User: The target is a bacterial DUF1491 family protein.

Target sequence: MRVTTDFWVSALLRRVFSAGGFAAIVKRGATEAGAVFVMSRNRLGETALYGPAPQTSYDSARPDERHFSPLNVGEDTAALEARLEKEKRFDPDIWVVEIEAGQTPVEELISIAKL

Starting binder sequence: SQLEKDEANLDYIGQLVRGVQLGDPAYVSSKEILEKVVADGEAALAKIKDPGIKARAAHYLKILQRAAAEEIEKLENQ

Co-folded model of the target and the binder:
Amino acid sequence: MRVTTDFWVSALLRRVFSAGGFAAIVKRGATEAGAVFVMSRNRLGETALYGPAPQTSYDSARPDERHFSPLNVGEDTAALEARLEKEKRFDPDIWVVEIEAGQTPVEELISIAKL
Amino acid sequence: SQLEKDEANLDYIGQLVRGVQLGDPAYVSSKEILEKVVADGEAALAKIKDPGIKARAAHYLKILQRAAAEEIEKLENQ
């Protein structure tokens, strides 16, 4: 059985805590399969939102890998929250995870696809 | 120093959130334990003096309270 989204999110939380940051599940999604959105906050209070990167680049032999693309970088938090509400409305199965990065930048905690 | 104590209390609240959200039996095994975990988080917040650290801790305490309520509801529905 492939890794469930629940397990993958739990592993992310553990990784963030081990790196000295904070993480929390803001919204649980579907246990077995659900898209994951990551909201990050840095030490300056700047926020960013990441969503799933296109699946066409995924290696079928590594189905547990998740890659992310930035959706809102360093802008108005109200706009970030509005985007998340829109995503939740269209797909109630999504997960929303908040990461407060400490010394370790978010780019080292999640895999961000190059544009 | 007081700043170090404030950071330790913030970290403690984060550990409570982690324990509850990851389903660690030490944190989620009964309603009484979950209520104590929330009370411990509230007590930790009350010790924080620095306004910035306190605001961050309050944010995580609200997440803790919601997560604990969800776990209590699961236990009551079993």

Advisor: All structures and binding outcomes here are predicted rather than measured.

User: What do the binder mutations p.Arg18Lys and p.Leu22Phe together do to complex formation?

Advisor: They are predicted to leave it about the same, so the starting design remains the baseline. Lys18 still rests against target Phe17 and avoids arginine's close approach to the like-charged target Arg14. The new phenylalanine keeps leucine's contacts with target Leu13 and Arg14 but loses Ser10.

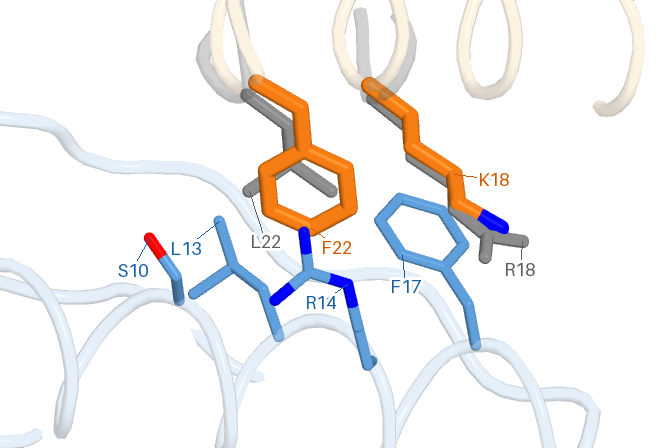
Mutations p.Arg18Lys and p.Leu22Phe, with old side chains gray, new ones orange, and target Ser10, Leu13, Arg14 and Phe17 blue. In every panel, a dashed line is a polar contact in that particular model; the description keeps to bonds found in a majority of the models.

User: Does a variant with p.Leu10Phe and p.Gln21Trp retain, exceed or fall short of baseline binding?

Advisor: It falls far short in the prediction. In the baseline, binder Leu10 touches target Phe22, while Gln21 lies against target Ala24 and Ile25 and hydrogen-bonds to the Ile25 backbone. The variant cannot be placed reliably, and this step does not separate the two mutations.

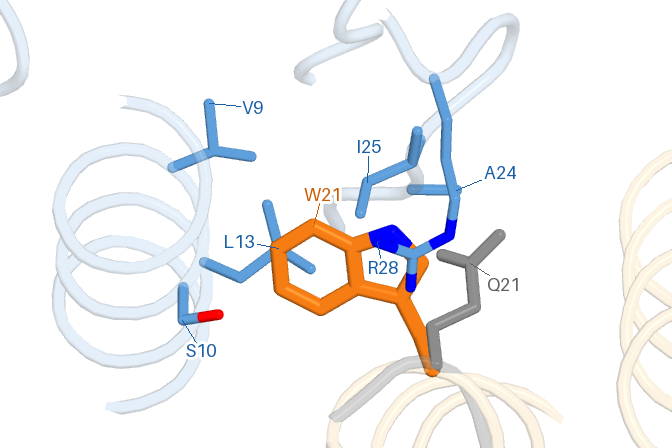
Mutation p.Gln21Trp, overlaid on the baseline pose, with target Leu13, Ala24, Ile25 and Arg28.

User: Is binding worse or better with p.Gln21Tyr alone?

Advisor: Predicted binding is far worse. No dependable arrangement emerges, so the new contacts are unknown. An aromatic ring may be too bulky where the glutamine amide meets the backbone of target Ile25.

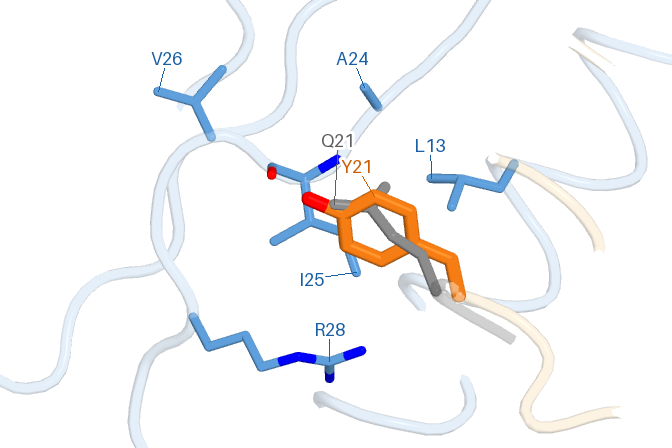
Mutation p.Gln21Tyr, overlaid on the baseline pose, with target Ala24, Ile25, Val26 and Arg28.

User: Is p.Gln21Arg likely to reinforce the interaction?

Advisor: No, it is expected to undermine it severely, and the binder's placement is again uncertain. Arginine plausibly fits poorly because it is longer than glutamine and brings positive charge toward target Arg28.

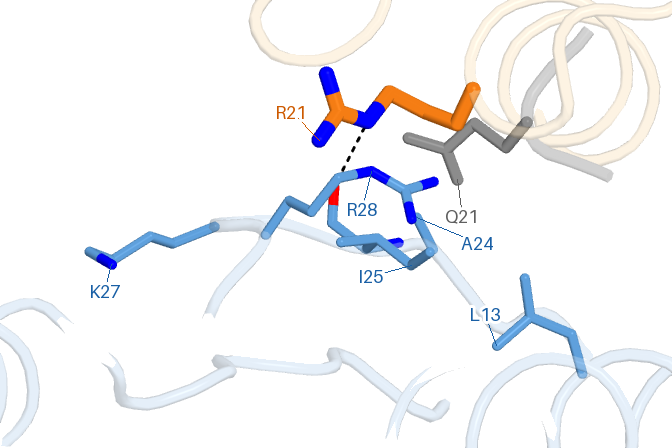
Mutation p.Gln21Arg with target Ile25, Lys27 and Arg28.

User: Predict the effect of p.Gln21Asn on complex formation.

Advisor: Complex formation is predicted to be strongly favoured, and this becomes the baseline. Asn21 keeps both hydrogen bonds, one to the backbone of target Ile25 and one from its own backbone to target Arg28. Its packing shifts from target Ala24 and Ile25 to Leu13 and Ile25, while binder Val17 takes over at Ala24. The shorter amide may let the helix seat more snugly, although binder Arg66 loses a hydrogen bond to the target Val26 backbone.

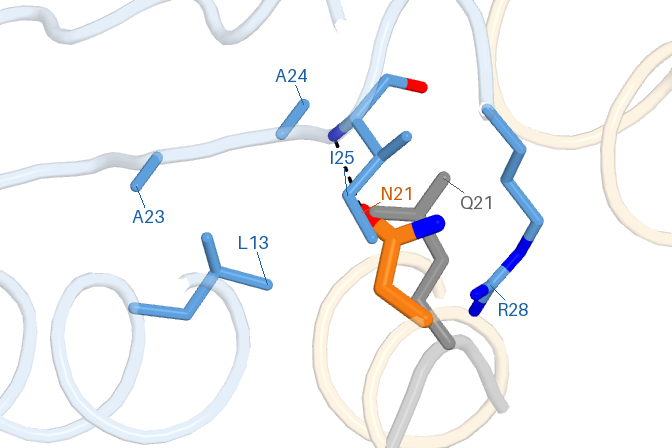
Mutation p.Gln21Asn with target Leu13, Ala24, Ile25 and Arg28.

User: Does p.Leu22Arg match, exceed or fall short of this baseline?

Advisor: Its modelled binding falls far short. Leu22 sits against Ser10, Leu13 and Arg14 on a target helix, whereas arginine finds no lasting partner, and binder Asn21 loses touch with target Leu13. Lost packing and repulsion from target Arg14 are plausible causes.

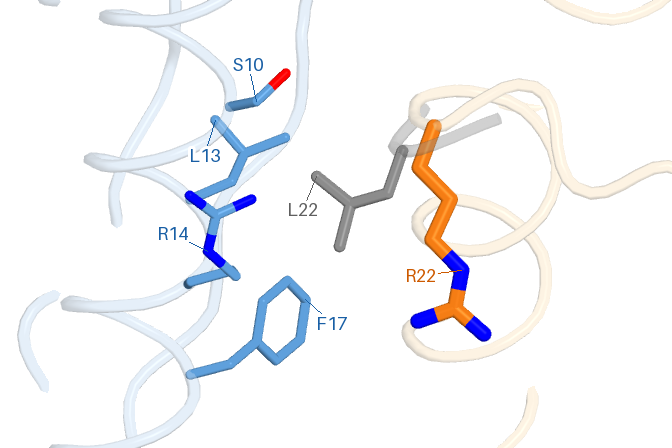
Mutation p.Leu22Arg with target Ser10, Leu13, Arg14 and Phe17.

User: Is binding worse or better with p.Arg18Phe plus p.Leu22Gln?

Advisor: Better, by prediction, and both mutations join the baseline. Arg18 packed only against target Phe17, but Phe18 spreads across Leu13, Arg14 and Phe17. Gln22 gives up leucine's contacts with target Leu13 and Arg14 and hydrogen-bonds to the side chain and backbone of target Ser10. This step alone cannot say which change matters.

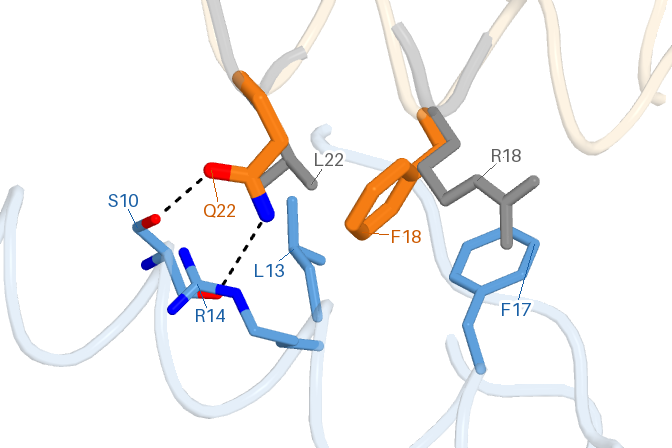
Mutations p.Arg18Phe and p.Leu22Gln with target Ser10, Leu13, Arg14 and Phe17.

User: Are p.Ile63Asn and p.Glu71Asp together likely to strengthen the interaction?

Advisor: No, it is expected to stay much as it is, and neither is kept. Asn63 preserves the contact with target Ala24 and adds a hydrogen bond to the Ile25 backbone. Asp71 loses glutamate's glancing contact with target Arg28, and binder Asn21 slips off target Leu13. The gains and losses may cancel.

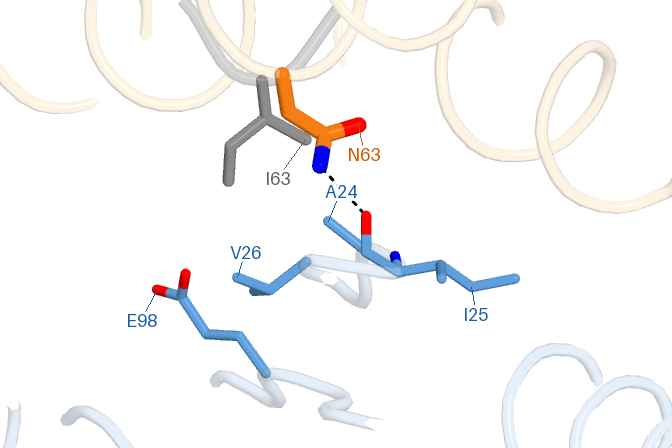
Mutation p.Ile63Asn with target Ala24, Ile25, Val26 and Glu98.

User: How does p.Phe18Arg affect complex formation?

Advisor: It is predicted to be strongly disfavoured. Arginine holds on to target Phe17 but loses the packing against Leu13 and Arg14, and binder Gln22 loses part of its hold on target Ser10. This reversal isolates position 18 and suggests that, with Gln22 present, a nonpolar group suits the patch much better than a positive one.

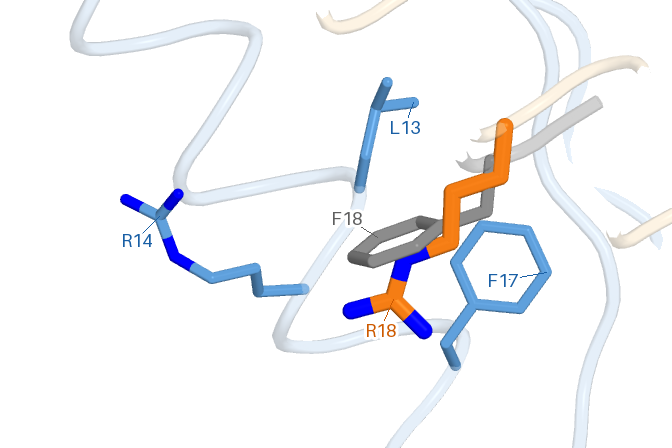
Mutation p.Phe18Arg with target Leu13, Arg14 and Phe17.

User: Determine whether p.Tyr60Arg retains, exceeds or falls short of baseline binding.

Advisor: It exceeds it in the prediction and is carried forward. Tyrosine's hydrogen bond to target Glu100 becomes a salt bridge, and arginine still lies against target Phe22. Binder Val17 and Ile63 also reach that ring, while binder Leu10 leaves it. Arginine probably suits this spot by offering a hydrocarbon stem to the ring and a charged tip to the carboxylate.

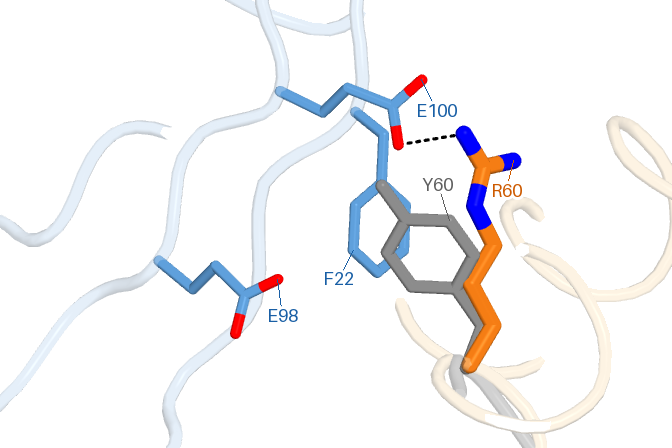
Mutation p.Tyr60Arg with target Phe22, Glu98 and Glu100.

User: Is binding worse or better with p.Lys74Ile?

Advisor: Neither; computed binding is about the same, so Lys74 stays. Isoleucine removes a positive charge near target Arg28 but makes no stable contact itself. That repulsion apparently costs little.

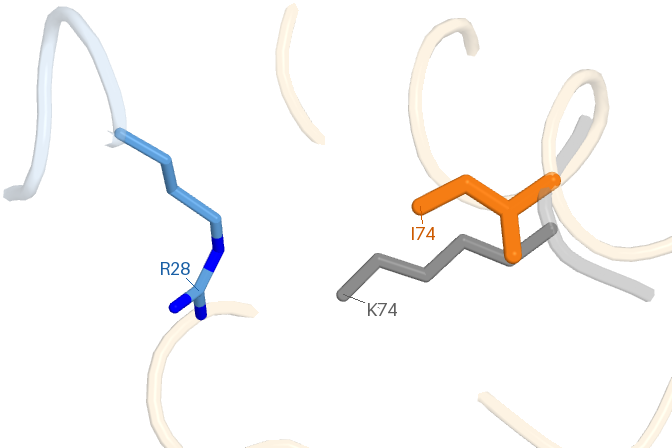
Mutation p.Lys74Ile with target Arg28.

User: Would p.His59Arg reinforce the interaction?

Advisor: No, the prediction leaves it essentially as is, and His59 remains. Histidine touches and hydrogen-bonds to target Glu98. Arginine forms a salt bridge there but also approaches the positive target Arg41, which may offset the attraction.

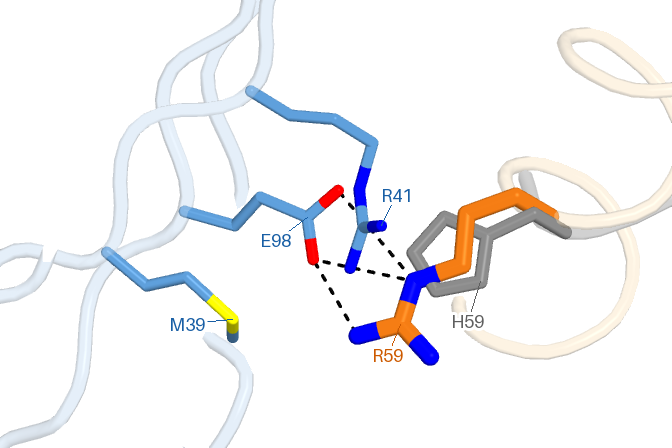
Mutation p.His59Arg with target Met39, Arg41 and Glu98.

User: Predict how p.Ile63Met affects complex formation.

Advisor: Little effect is predicted, so the baseline stands. Methionine keeps isoleucine's contacts with target Phe22 and Ala24 and extends to Glu98, but the extra reach brings no evident benefit.

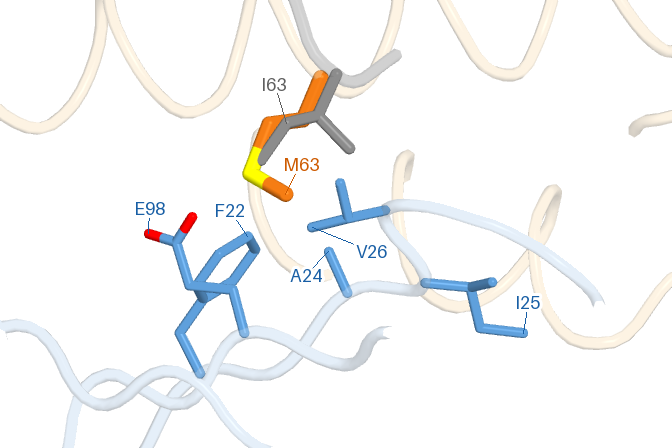
Mutation p.Ile63Met with target Phe22, Ala24 and Glu98.

User: Does p.Gln22Leu match, surpass or trail the baseline?

Advisor: It roughly matches it in modelled binding, and Gln22 stays. Leucine trades the hydrogen bonds to target Ser10 for packing against Ser10 and Arg14. Either seems adequate, which points to Phe18 as the main source of the earlier joint gain.

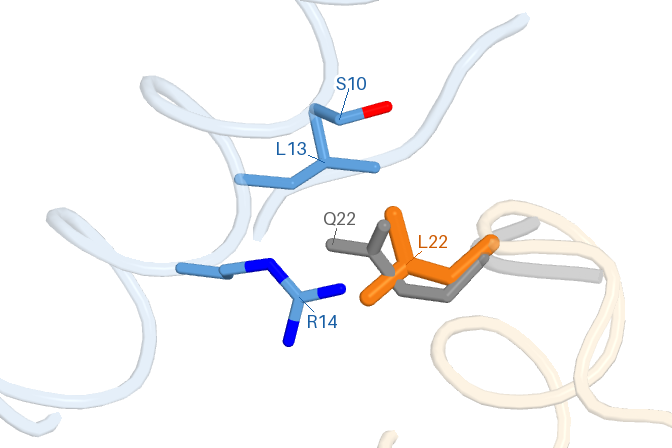
Mutation p.Gln22Leu with target Ser10, Leu13 and Arg14.

User: Does p.Gly14Ala make binding worse or better?

Advisor: Neither, as predicted binding hardly moves, and glycine is kept. Binder Gly14 only grazes target Phe17 and Phe22, whereas alanine's methyl group settles against both. There appears to be room for it, but no need.

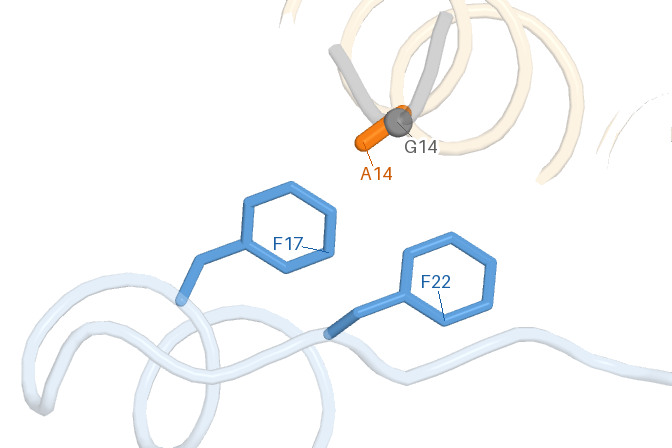
Mutation p.Gly14Ala with target Phe17 and Phe22.

User: Is the interaction likely to be reinforced by p.Gln22Lys with p.Arg56Trp?

Advisor: No, it is predicted to be greatly weakened. Lys22 loses the hydrogen bonds to target Ser10 and puts a positive charge near target Arg14. Trp56 lies against target Arg41, Asn42, Arg43 and Glu100 but forfeits arginine's salt bridge to Glu100. The lysine recalls the poor result with arginine at binder position 22, though either mutation could be responsible.

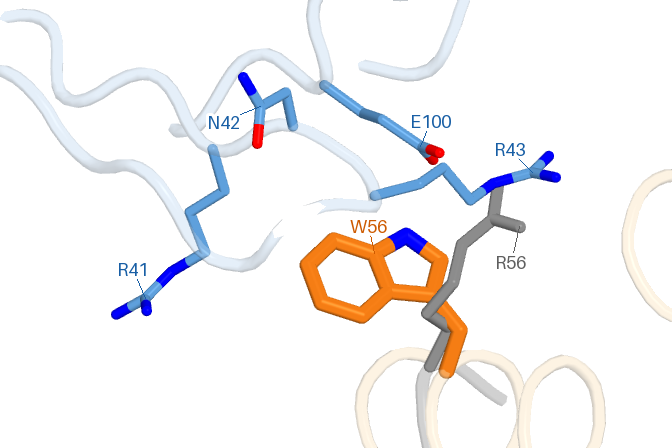
Mutation p.Arg56Trp with target Arg41, Asn42, Arg43 and Glu100.

User: What does p.Glu7Thr do to complex formation?

Advisor: It is predicted to leave it largely unaffected and is not adopted. Neither glutamate nor threonine at this binder position engages the target consistently.

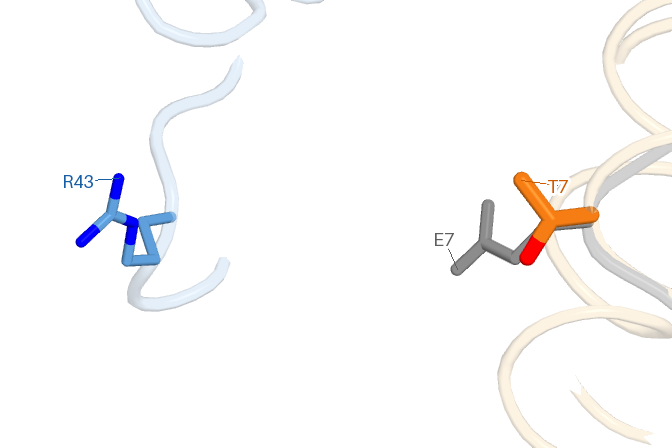
Mutation p.Glu7Thr with target Arg43.

User: Does p.Phe18Leu retain, exceed or fall short of baseline binding?

Advisor: It is expected to retain it, and Phe18 stays. Leucine loses the contact with target Arg14 but still covers Leu13 and Phe17, suggesting that nonpolar coverage matters more than an aromatic ring.

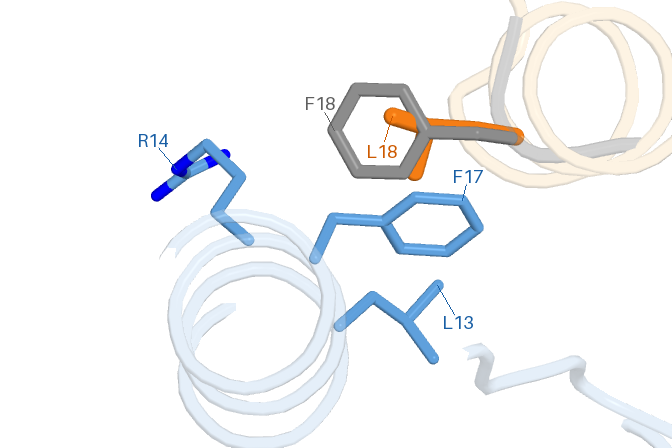
Mutation p.Phe18Leu with target Leu13, Arg14 and Phe17.

User: Which design comes out best overall?

Advisor: The one carrying p.Arg18Phe, p.Gln21Asn, p.Leu22Gln and p.Tyr60Arg. Its predicted binding is far better than the starting design's, and its interface is modelled with confidence.

Final sequence: SQLEKDEANLDYIGQLVFGVNQGDPAYVSSKEILEKVVADGEAALAKIKDPGIKARAAHRLKILQRAAAEEIEKLENQ

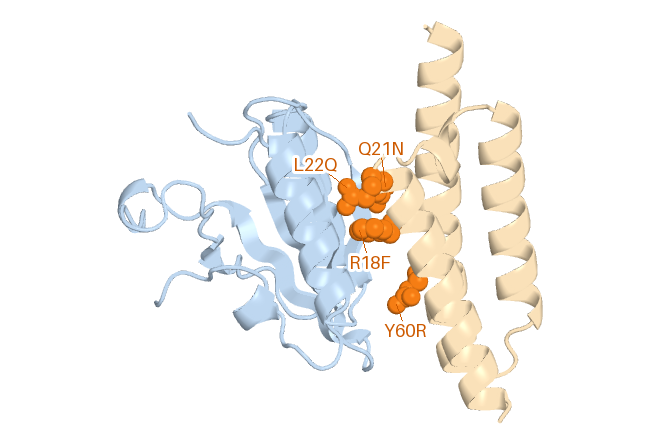
The whole final complex, with the target pale blue, the binder pale orange and side chains that differ from the start as orange spheres.

User: What does this target want from a binder?

Advisor: On the binder's first helix, the predictions favour a short amide, asparagine, at position 21 to meet the backbone of target Ile25. Position 18 does best with a nonpolar side chain, phenylalanine or leucine, over target Leu13 and Phe17. Position 22 accepts neutral glutamine or leucine beside target Ser10.

Against the target's strands, they favour arginine at binder position 60, touching target Phe22 and pairing with Glu100. Binder Arg56 shares that glutamate and His59 hydrogen-bonds to target Glu98, while binder Val17 and Ile63 cover target Phe22 and Ala24.

The predictions argue against aromatic residues or arginine at binder position 21, and against positive charge at 18 or 22, near target Arg14. Extra contacts at binder positions 14 and 63, a salt bridge from 59 and removing the charge at 74 all appear tolerated, but bring no clear predicted gain.